# Mutating an antibody Fv against Sphingopyxis DnaA

The starting design was an antibody Fv set against a mostly helical face of the chromosomal replication initiator DnaA from Sphingopyxis. All structures and binding effects described here were computed, not measured.

Target: MTASPLDPRQLARDADAPLAVVRFLFAAAEDDPTLVRLIRGGALDQETVKLRRAIILVSKLHAYASLPQIGRALNRDHSSIQRSLNEAIQMLVEDASFRALCRQIVQTCARFRSAA

Starting design: VH: EVQLLESGGGLVQPGGSLRLSCAASGFTVEYTIMSWVRQAPGKGLEWVSAISEGSGNTYYADSVKGRFTISRDNSKNTLYLQMNSLRAEDTAVYYCAKSFYFRPLYRFWGQGTLVTVSS VL: DIVMTQSPDSLAVSLGERATINCKSSQSLLSSKNKRNFLAWYQQKPGQPPKLLIYWASIRKSGVPDRFSGSGSGTDFTLTISSLQAEDVAVYYCQQNLEYPTTFGQGTKVEIK

Predicted complex (target, then binder):
């Protein structure tokens, strides 16, 4: 089994997921493939859970991705994504650091598209 | 690509003041924990100050509390450290550092700017 | 404040041999809620800023060679370089990022014997 460096386009193809969602994933992970794998894996620590919630929320709000599409990007079923989305909406209201994370993800990805 | 460029270091007399700047690119300063970490010549790393993402809560090491002020200008994407009442023991290279997570975990560092406090 | 103590202060190791650096914290860095140890390792070469190697005690940052590994939990942590290379000559620091003030160990200088 070959351990190639992950990149957004390859992951999007392999997972059959929207490139926009995968780019949010990489932005949240600051392009660290190890953290990408942790986020897509089963880790339940609060730090990783917050990252997943942020990716799900910004993918819904800014990429208009479906729950199955987001699920394929994050290696999760759509009911898990729905539950995390509900939690992310609550967190957006209550947690200033979570709001900052969501904005950072969006801003990081917007820099690459602003050349138009 | 994340870049951090410190400036504003130099020679200053004890009791004097200096303002350090850290120009950031590739990310938004407002939305991450930013820190100053210093290193006296031949010595180890010492955390100096942090400003939190979003709300901008500030934190200081006891050795600088009341004398140093961390701040940011979000329109310039720039972090600052205002240093007042400088002492010889403040002599160090000062690094600007960007956190990787919600905690002070420093994935990106500037090259540092030297502050020398002497008569 | 959490005190971080490294041992040894300096270490001379032959090329290709194993280097082991220990870090002890004055209180546990394991978060019961997060199940993570908030311990990081940095490498610093002369005239350069520190470079992150390991976070959460054992997670190697991408681009860091396989010969670097972190282990330990609670209060006792280890950085291991399995086969020392010339470019690994540096000072290594552990850091706790569980709480403010975040604190570093005093550093361990690694040299070629």
């Amino acid at each position: 089994m070959t351990a190639s460096p992950l990149d957004p386009r390859q992951l999007a193809r392999d997972a059959d997921a929207p490139l926009a969602v995968v780019r949010f994933l990489f932005a949240a992970a600051e392009d660290d493939p190890t953290l990408v794998r942790l986020i897509r894996g089963g880790a339940l620590d609060q730090e990783t859970v917050k990252l997943r919630r942020a990716i799900i929320l910004v993918s819904k709000l800014h990429a208009y991705a479906s729950l199955p599409q987001i699920g394929r990007a994050l290696n999760r079923d759509h009911s898990s994504i729905q539950r995390s989305l509900n939690e992310a909406i609550q967190m957006l209201v209550e947690d200033a650091s979570f709001r900052a994370l969501c904005r950072q993800i969006v801003q990081t990805c917007a820099r690459f598209r602003s050349a138009a | 690509e994340v870049q951090l460029l410190e400036s504003g270091g130099g020679l200053v007399q004890p009791g004097g003041s200096l303002r350090l700047s850290c120009a950031a690119s590739g990310f938004t300063v407002e939305y991450t924990i930013m820190s100053w970490v210093r290193q006296a010549p031949g010595k180890g790393l010492e955390w100096v100050s942090a400003i939190s993402e979003g709300s901008g809560n500030t934190y200081y090491a006891d050795s600088v509390k009341g004398r140093f002020t961390i701040s940011r200008d979000n329109s310039k994407n720039t972090l600052y450290l205002q240093m007042n009442s400088l002492r010889a023991e403040d002599t160090a290279v000062y690094y600007c550092a960007k956190s990787f997570y919600f905690r002070p975990l420093y994935r990106f560092w500037g090259q540092g700017t030297l502050v020398t406090v002497s008569s | 404040d959490i005190v971080m103590t490294q041992s040894p202060d300096s270490l001379a190791v032959s090329l290709g041999e194993r280097a082991t650096i220990n870090c002890k914290s004055s209180q546990s860095l394991l978060s019961s809620k997060n199940k993570r140890n908030f311990l990081a390792w940095y490498q610093q070469k002369p005239g350069q800023p520190p470079k992150l190697l390991i976070y959460w005690a054992s997670i190697r940052k991408s681009g860091v060679p396989d010969r670097f590994s972190g282990s330990g939990s609670g209060t006792d942590f280890t950085l291991t370089i399995s086969s020392l290379q010339a470019e690994d000559v540096a000072v290594y620091y552990c850091q706790q990022n569980l709480e403010y003030p975040t604190t570093f160990g005093q550093g361990t200088k690694v040299e070629i014997k």

Numbering is sequential along each chain, and antibody residues are marked heavy or light. CDR-H3 sat centrally, with aromatic side chains on target Leu35, Leu51 and Leu101 and basic ones paired with target Glu30 and Glu47. The other heavy loops lay along the target helix carrying Ala100 and Gln104, while the light chain covered target Asp32 and Asp45.

## Trial 1: light Ser62→Gly

Light Ser62→Gly gave a predicted gain and became the baseline. In CDR-L2, serine had rested against target Asp32, whereas glycine hydrogen-bonded to it through the backbone. Removing the side chain may have let the main chain settle into that bond.

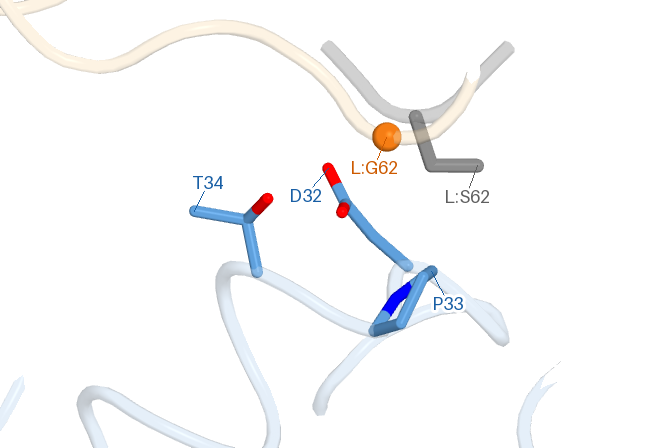
Light Ser62→Gly near target Asp32, Pro33 and Thr34, with the old side chain gray, the new orange and target residues blue. Dashes in these pictures mark polar contacts in a single prediction; only those that persist from model to model count as bonds in the text.

## Trial 2: heavy Gly26→Asp/Phe102→Leu

Heavy Gly26→Asp/Phe102→Leu was predicted to be neutral and was not kept. Heavy position 26 only grazed target Arg111 either way. In CDR-H3, leucine retained the ring's contacts with target Glu47, Lys50 and Leu101 and traded Ser97 for Leu51, suggesting that a smaller hydrophobe could serve here.

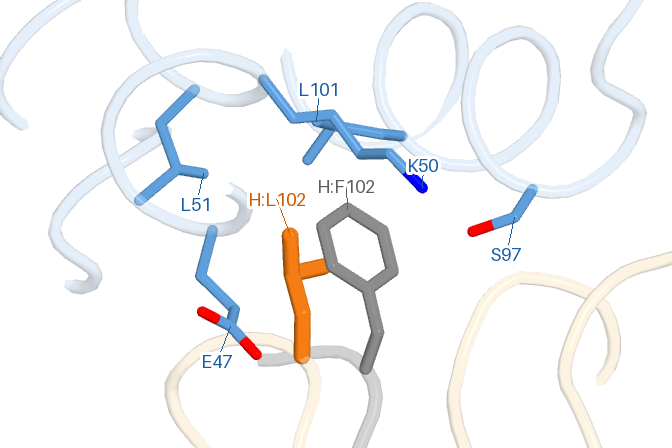
Heavy Phe102→Leu among target Glu47, Lys50, Leu51, Ser97 and Leu101.

## Trial 3: heavy Lys98→Arg/light Arg60→Gln

With heavy Lys98→Arg/light Arg60→Gln, the design was less likely to bind, by the model, so the baseline stood. Heavy Arg98 preserved the salt bridge to target Glu30, and light Gln60 the backbone hydrogen bond to target Thr34. The contacts left this loss unexplained.

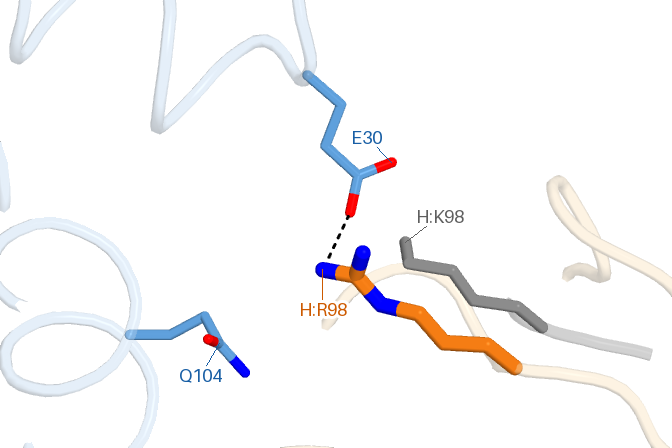
Heavy Lys98→Arg beside target Glu30 and Gln104.

## Trial 4: heavy Gly54→Glu/light Leu98→Tyr

Heavy Gly54→Glu/light Leu98→Tyr left predicted binding about the same and was set aside. Where glycine had made no lasting contact, the CDR-H2 glutamate reached target Ala100 and formed a salt bridge with target Arg103. Light position 98, in CDR-L3, had no steady partner before or after.

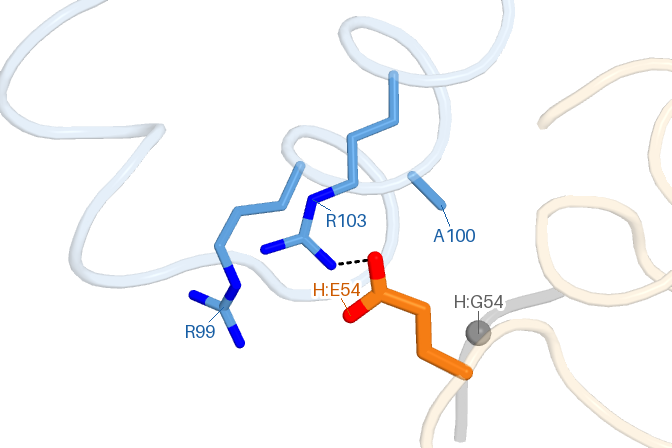
Heavy Gly54→Glu near target Arg99, Ala100 and Arg103.

## Trial 5: heavy Thr32→Gln/Glu53→Asp

Heavy Thr32→Gln/Glu53→Asp was expected neither to help nor to hurt, and the baseline stayed. The longer glutamine hydrogen-bonded to target Gln104, while the shorter aspartate held target Ser97 but let go of Ala100. Heavy Thr28 also lost a hydrogen bond to target Arg111, so gains and losses may have cancelled.

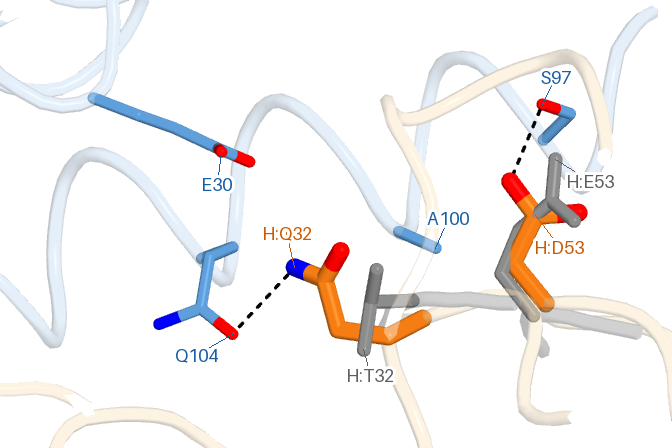
Heavy Thr32→Gln/Glu53→Asp with target Ser97, Ala100 and Gln104.

## Trial 6: heavy Tyr101→Pro/light Ile59→Val

Heavy Tyr101→Pro/light Ile59→Val was predicted to be beneficial, and both mutations were carried forward. The CDR-H3 tyrosine had lain on target Leu35 and Leu51; proline met Leu101 instead. Light Val59 settled against target Leu38, where isoleucine had merely brushed Thr34. Either change could have improved the hydrophobic fit, and heavy Thr32 also gained a hydrogen bond to target Gln104.

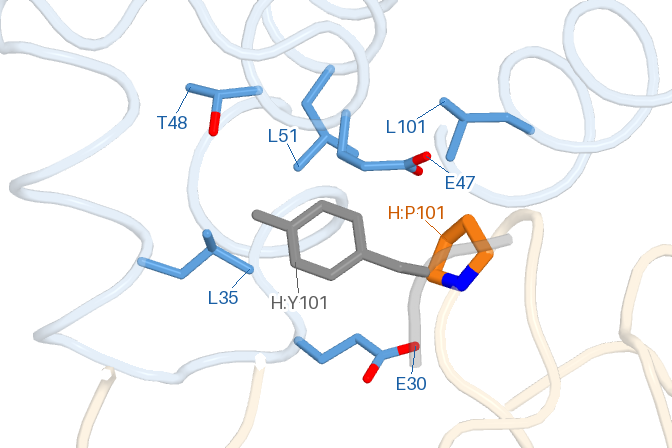
Heavy Tyr101→Pro among target Leu35, Leu51 and Leu101.

## Trial 7: heavy Gly26→Asp/Tyr31→Pro/light Tyr55→Glu

Heavy Gly26→Asp/Tyr31→Pro/light Tyr55→Glu produced a large predicted loss and was dropped. Proline gave up the tyrosine's packing against target Arg103 and Gln107, and its CDR-H1 neighbours lost their hydrogen bonds to target Gln104. Light Glu55 put negative charge beside target Asp32, probably repelling it. Heavy position 26 remained peripheral.

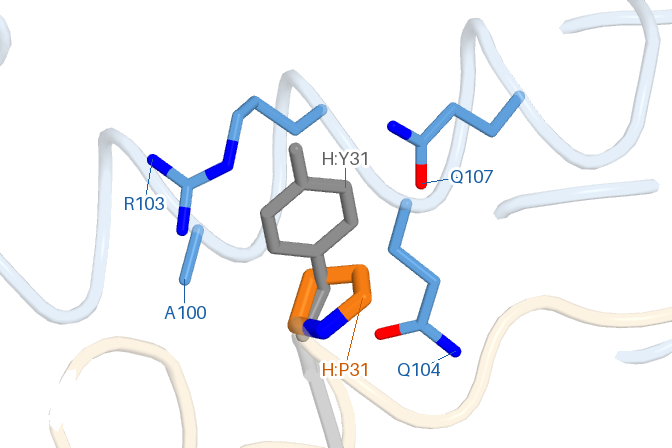
Heavy Tyr31→Pro against target Ala100, Arg103, Gln104 and Gln107.

## Trial 8: heavy Tyr31→Trp/Pro101→Asn/light Trp56→Arg

Heavy Tyr31→Trp/Pro101→Asn/light Trp56→Arg was expected to hurt badly, leaving the baseline in place. Heavy Trp31 missed target Gln107, polar heavy Asn101 lost the packing on target Leu101, and light Asn34 came off target Gln46. Light Arg56 replaced ring packing on target Glu47 with salt bridges to it and Asp45, which evidently did not compensate.

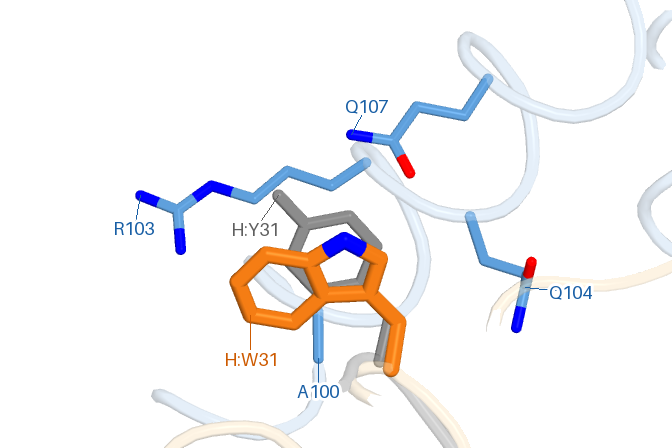
Heavy Tyr31→Trp beside target Ala100, Arg103, Gln104 and Gln107.

## Trial 9: heavy Gly54→Glu/light Tyr55→Phe

Heavy Gly54→Glu/light Tyr55→Phe made binding more likely, by the model, and set a new baseline. The glutamate again paired with target Arg103. In the light framework, phenylalanine packed against target Leu35, which tyrosine had only skimmed. The glutamate's earlier appearance in a neutral pair pointed toward the phenylalanine, but the backgrounds differed, so neither mutation was isolated.

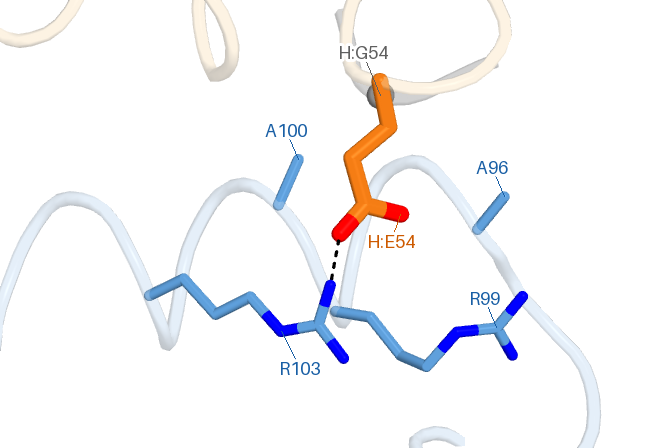
Heavy Gly54→Glu with target Ala96, Arg99, Ala100 and Arg103.

## Trial 10: heavy Phe27→Leu/Arg107→Tyr

Heavy Phe27→Leu/Arg107→Tyr was predicted to be deleterious and was discarded. The CDR-H3 arginine had formed salt bridges with target Glu30 and Asp32. Tyrosine touched both and hydrogen-bonded to Asp32, but lacked the charge that probably suited this acidic loop. Heavy position 27 stayed marginal to the interface.

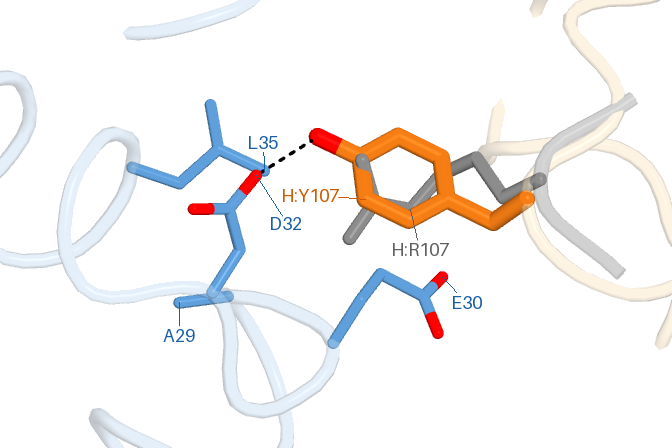
Heavy Arg107→Tyr near target Glu30, Asp32 and Leu35.

## Trial 11: heavy Glu53→His/Phe100→Trp/light Ser58→Asp

Heavy Glu53→His/Phe100→Trp/light Ser58→Asp was expected to help, and all three entered the baseline. Tryptophan left target Glu30, stayed on Leu35 and Leu51 and hydrogen-bonded to Glu47; an indole, a greasy ring with a polar NH, plausibly suited that mixed surface. Histidine exchanged a hydrogen bond to target Ser97 for added packing on Ala96. Light position 58 made no stable contact in either form.

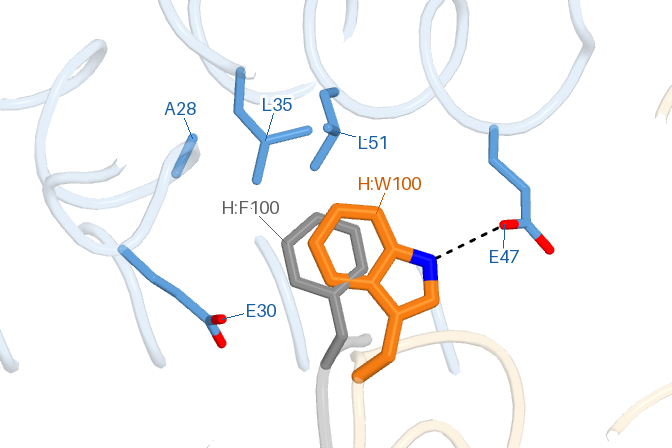
Heavy Phe100→Trp among target Glu30, Leu35, Glu47 and Leu51.

## Trial 12: heavy Glu54→Tyr/Arg103→Lys/light Gly62→Gln

After heavy Glu54→Tyr/Arg103→Lys/light Gly62→Gln, the design was far less likely to bind, by the model, and was not retained. The replaced residues had supplied salt bridges to target Arg103 and Glu47 and the backbone bond to target Asp32. The mutant could not be placed reliably on the target, so the cause stayed unclear.

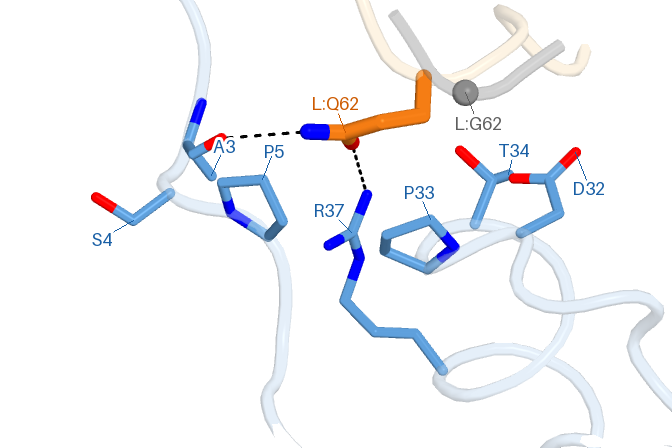
Light Gly62→Gln near target Asp32, Pro33, Thr34 and Arg37.

## Trial 13: light Arg36→Asn/Gly62→Leu

Light Arg36→Asn/Gly62→Leu brought a large predicted loss and was rejected. The CDR-L1 asparagine still touched target Asp45, but without arginine's salt bridge. Leucine leaned on target Pro33 and lost glycine's backbone bond to Asp32, consistent with a side chain getting in that bond's way.

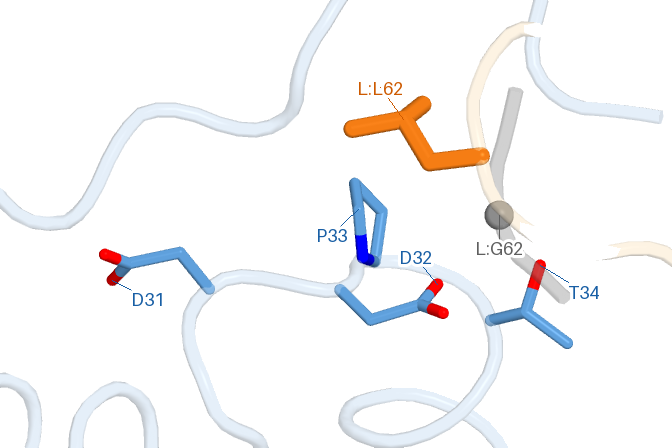
Light Gly62→Leu beside target Asp32, Pro33 and Thr34.

## Trial 14: heavy Phe102→Tyr/light Asn34→Asp

Heavy Phe102→Tyr/light Asn34→Asp was predicted to be strongly deleterious, so the baseline held. Tyrosine lost target Glu47 and Leu51 and picked up Ser97, while heavy Pro101 slipped off target Leu101. Light Asp34 shifted its packing from target Gln46 to Asp45. A hydroxyl among leucines or the meeting of two acids could each have contributed.

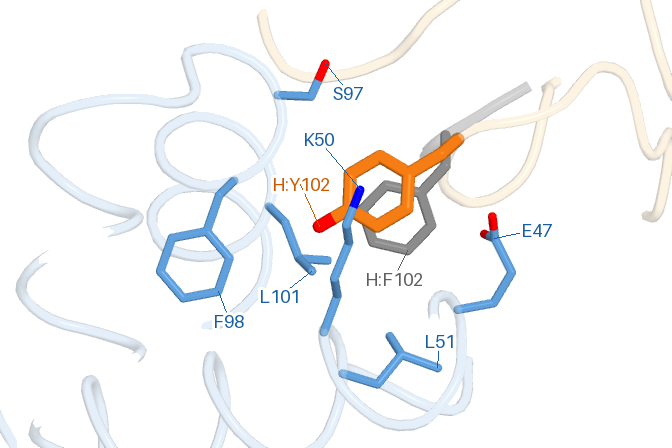
Heavy Phe102→Tyr among target Lys50, Leu51, Ser97 and Leu101.

## The final design and what the target wants

The best design came from trial 11 and was predicted to be far more likely to bind than the start. It carried heavy Glu53→His/Gly54→Glu/Phe100→Trp/Tyr101→Pro and light Tyr55→Phe/Ser58→Asp/Ile59→Val/Ser62→Gly.

Final design: VH: EVQLLESGGGLVQPGGSLRLSCAASGFTVEYTIMSWVRQAPGKGLEWVSAISHESGNTYYADSVKGRFTISRDNSKNTLYLQMNSLRAEDTAVYYCAKSWPFRPLYRFWGQGTLVTVSS VL: DIVMTQSPDSLAVSLGERATINCKSSQSLLSSKNKRNFLAWYQQKPGQPPKLLIFWADVRKGGVPDRFSGSGSGTDFTLTISSLQAEDVAVYYCQQNLEYPTTFGQGTKVEIK

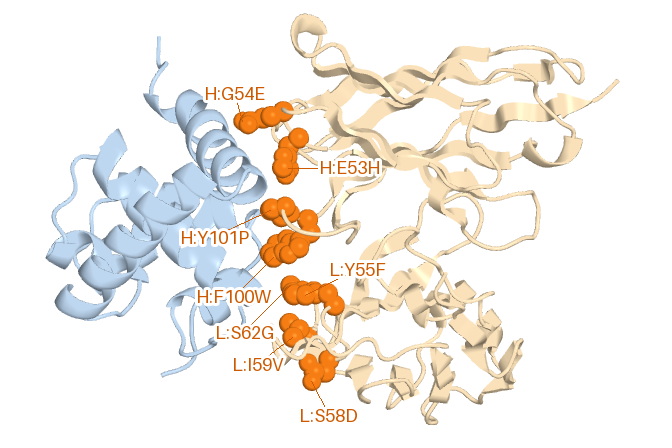
The final complex, with the target pale blue, the binder pale orange and side chains that differ from the start as orange spheres.

Only light Ser62→Gly was tested alone, so the other preferences are inferred from combinations. The predictions favored a hydrophobic centre, with heavy Trp100, Pro101 and Phe102 (or perhaps leucine) and light Phe55 covering target Leu35, Leu51 and Leu101.

Around it, they favored complementary charge: heavy Lys98 and Arg107 at the target's Glu30–Asp32 loop, heavy Arg103 at target Glu47, light Arg36 at target Asp45, and heavy Glu54 at target Arg103. They also favored keeping heavy Tyr31 along the target helix and light Gly62 beside target Asp32.

They argued against acids facing target Asp32 or Asp45, removal of the salt-bridging arginines, added polarity at heavy Pro101 or Phe102, proline at heavy position 31, and bulk at light position 62.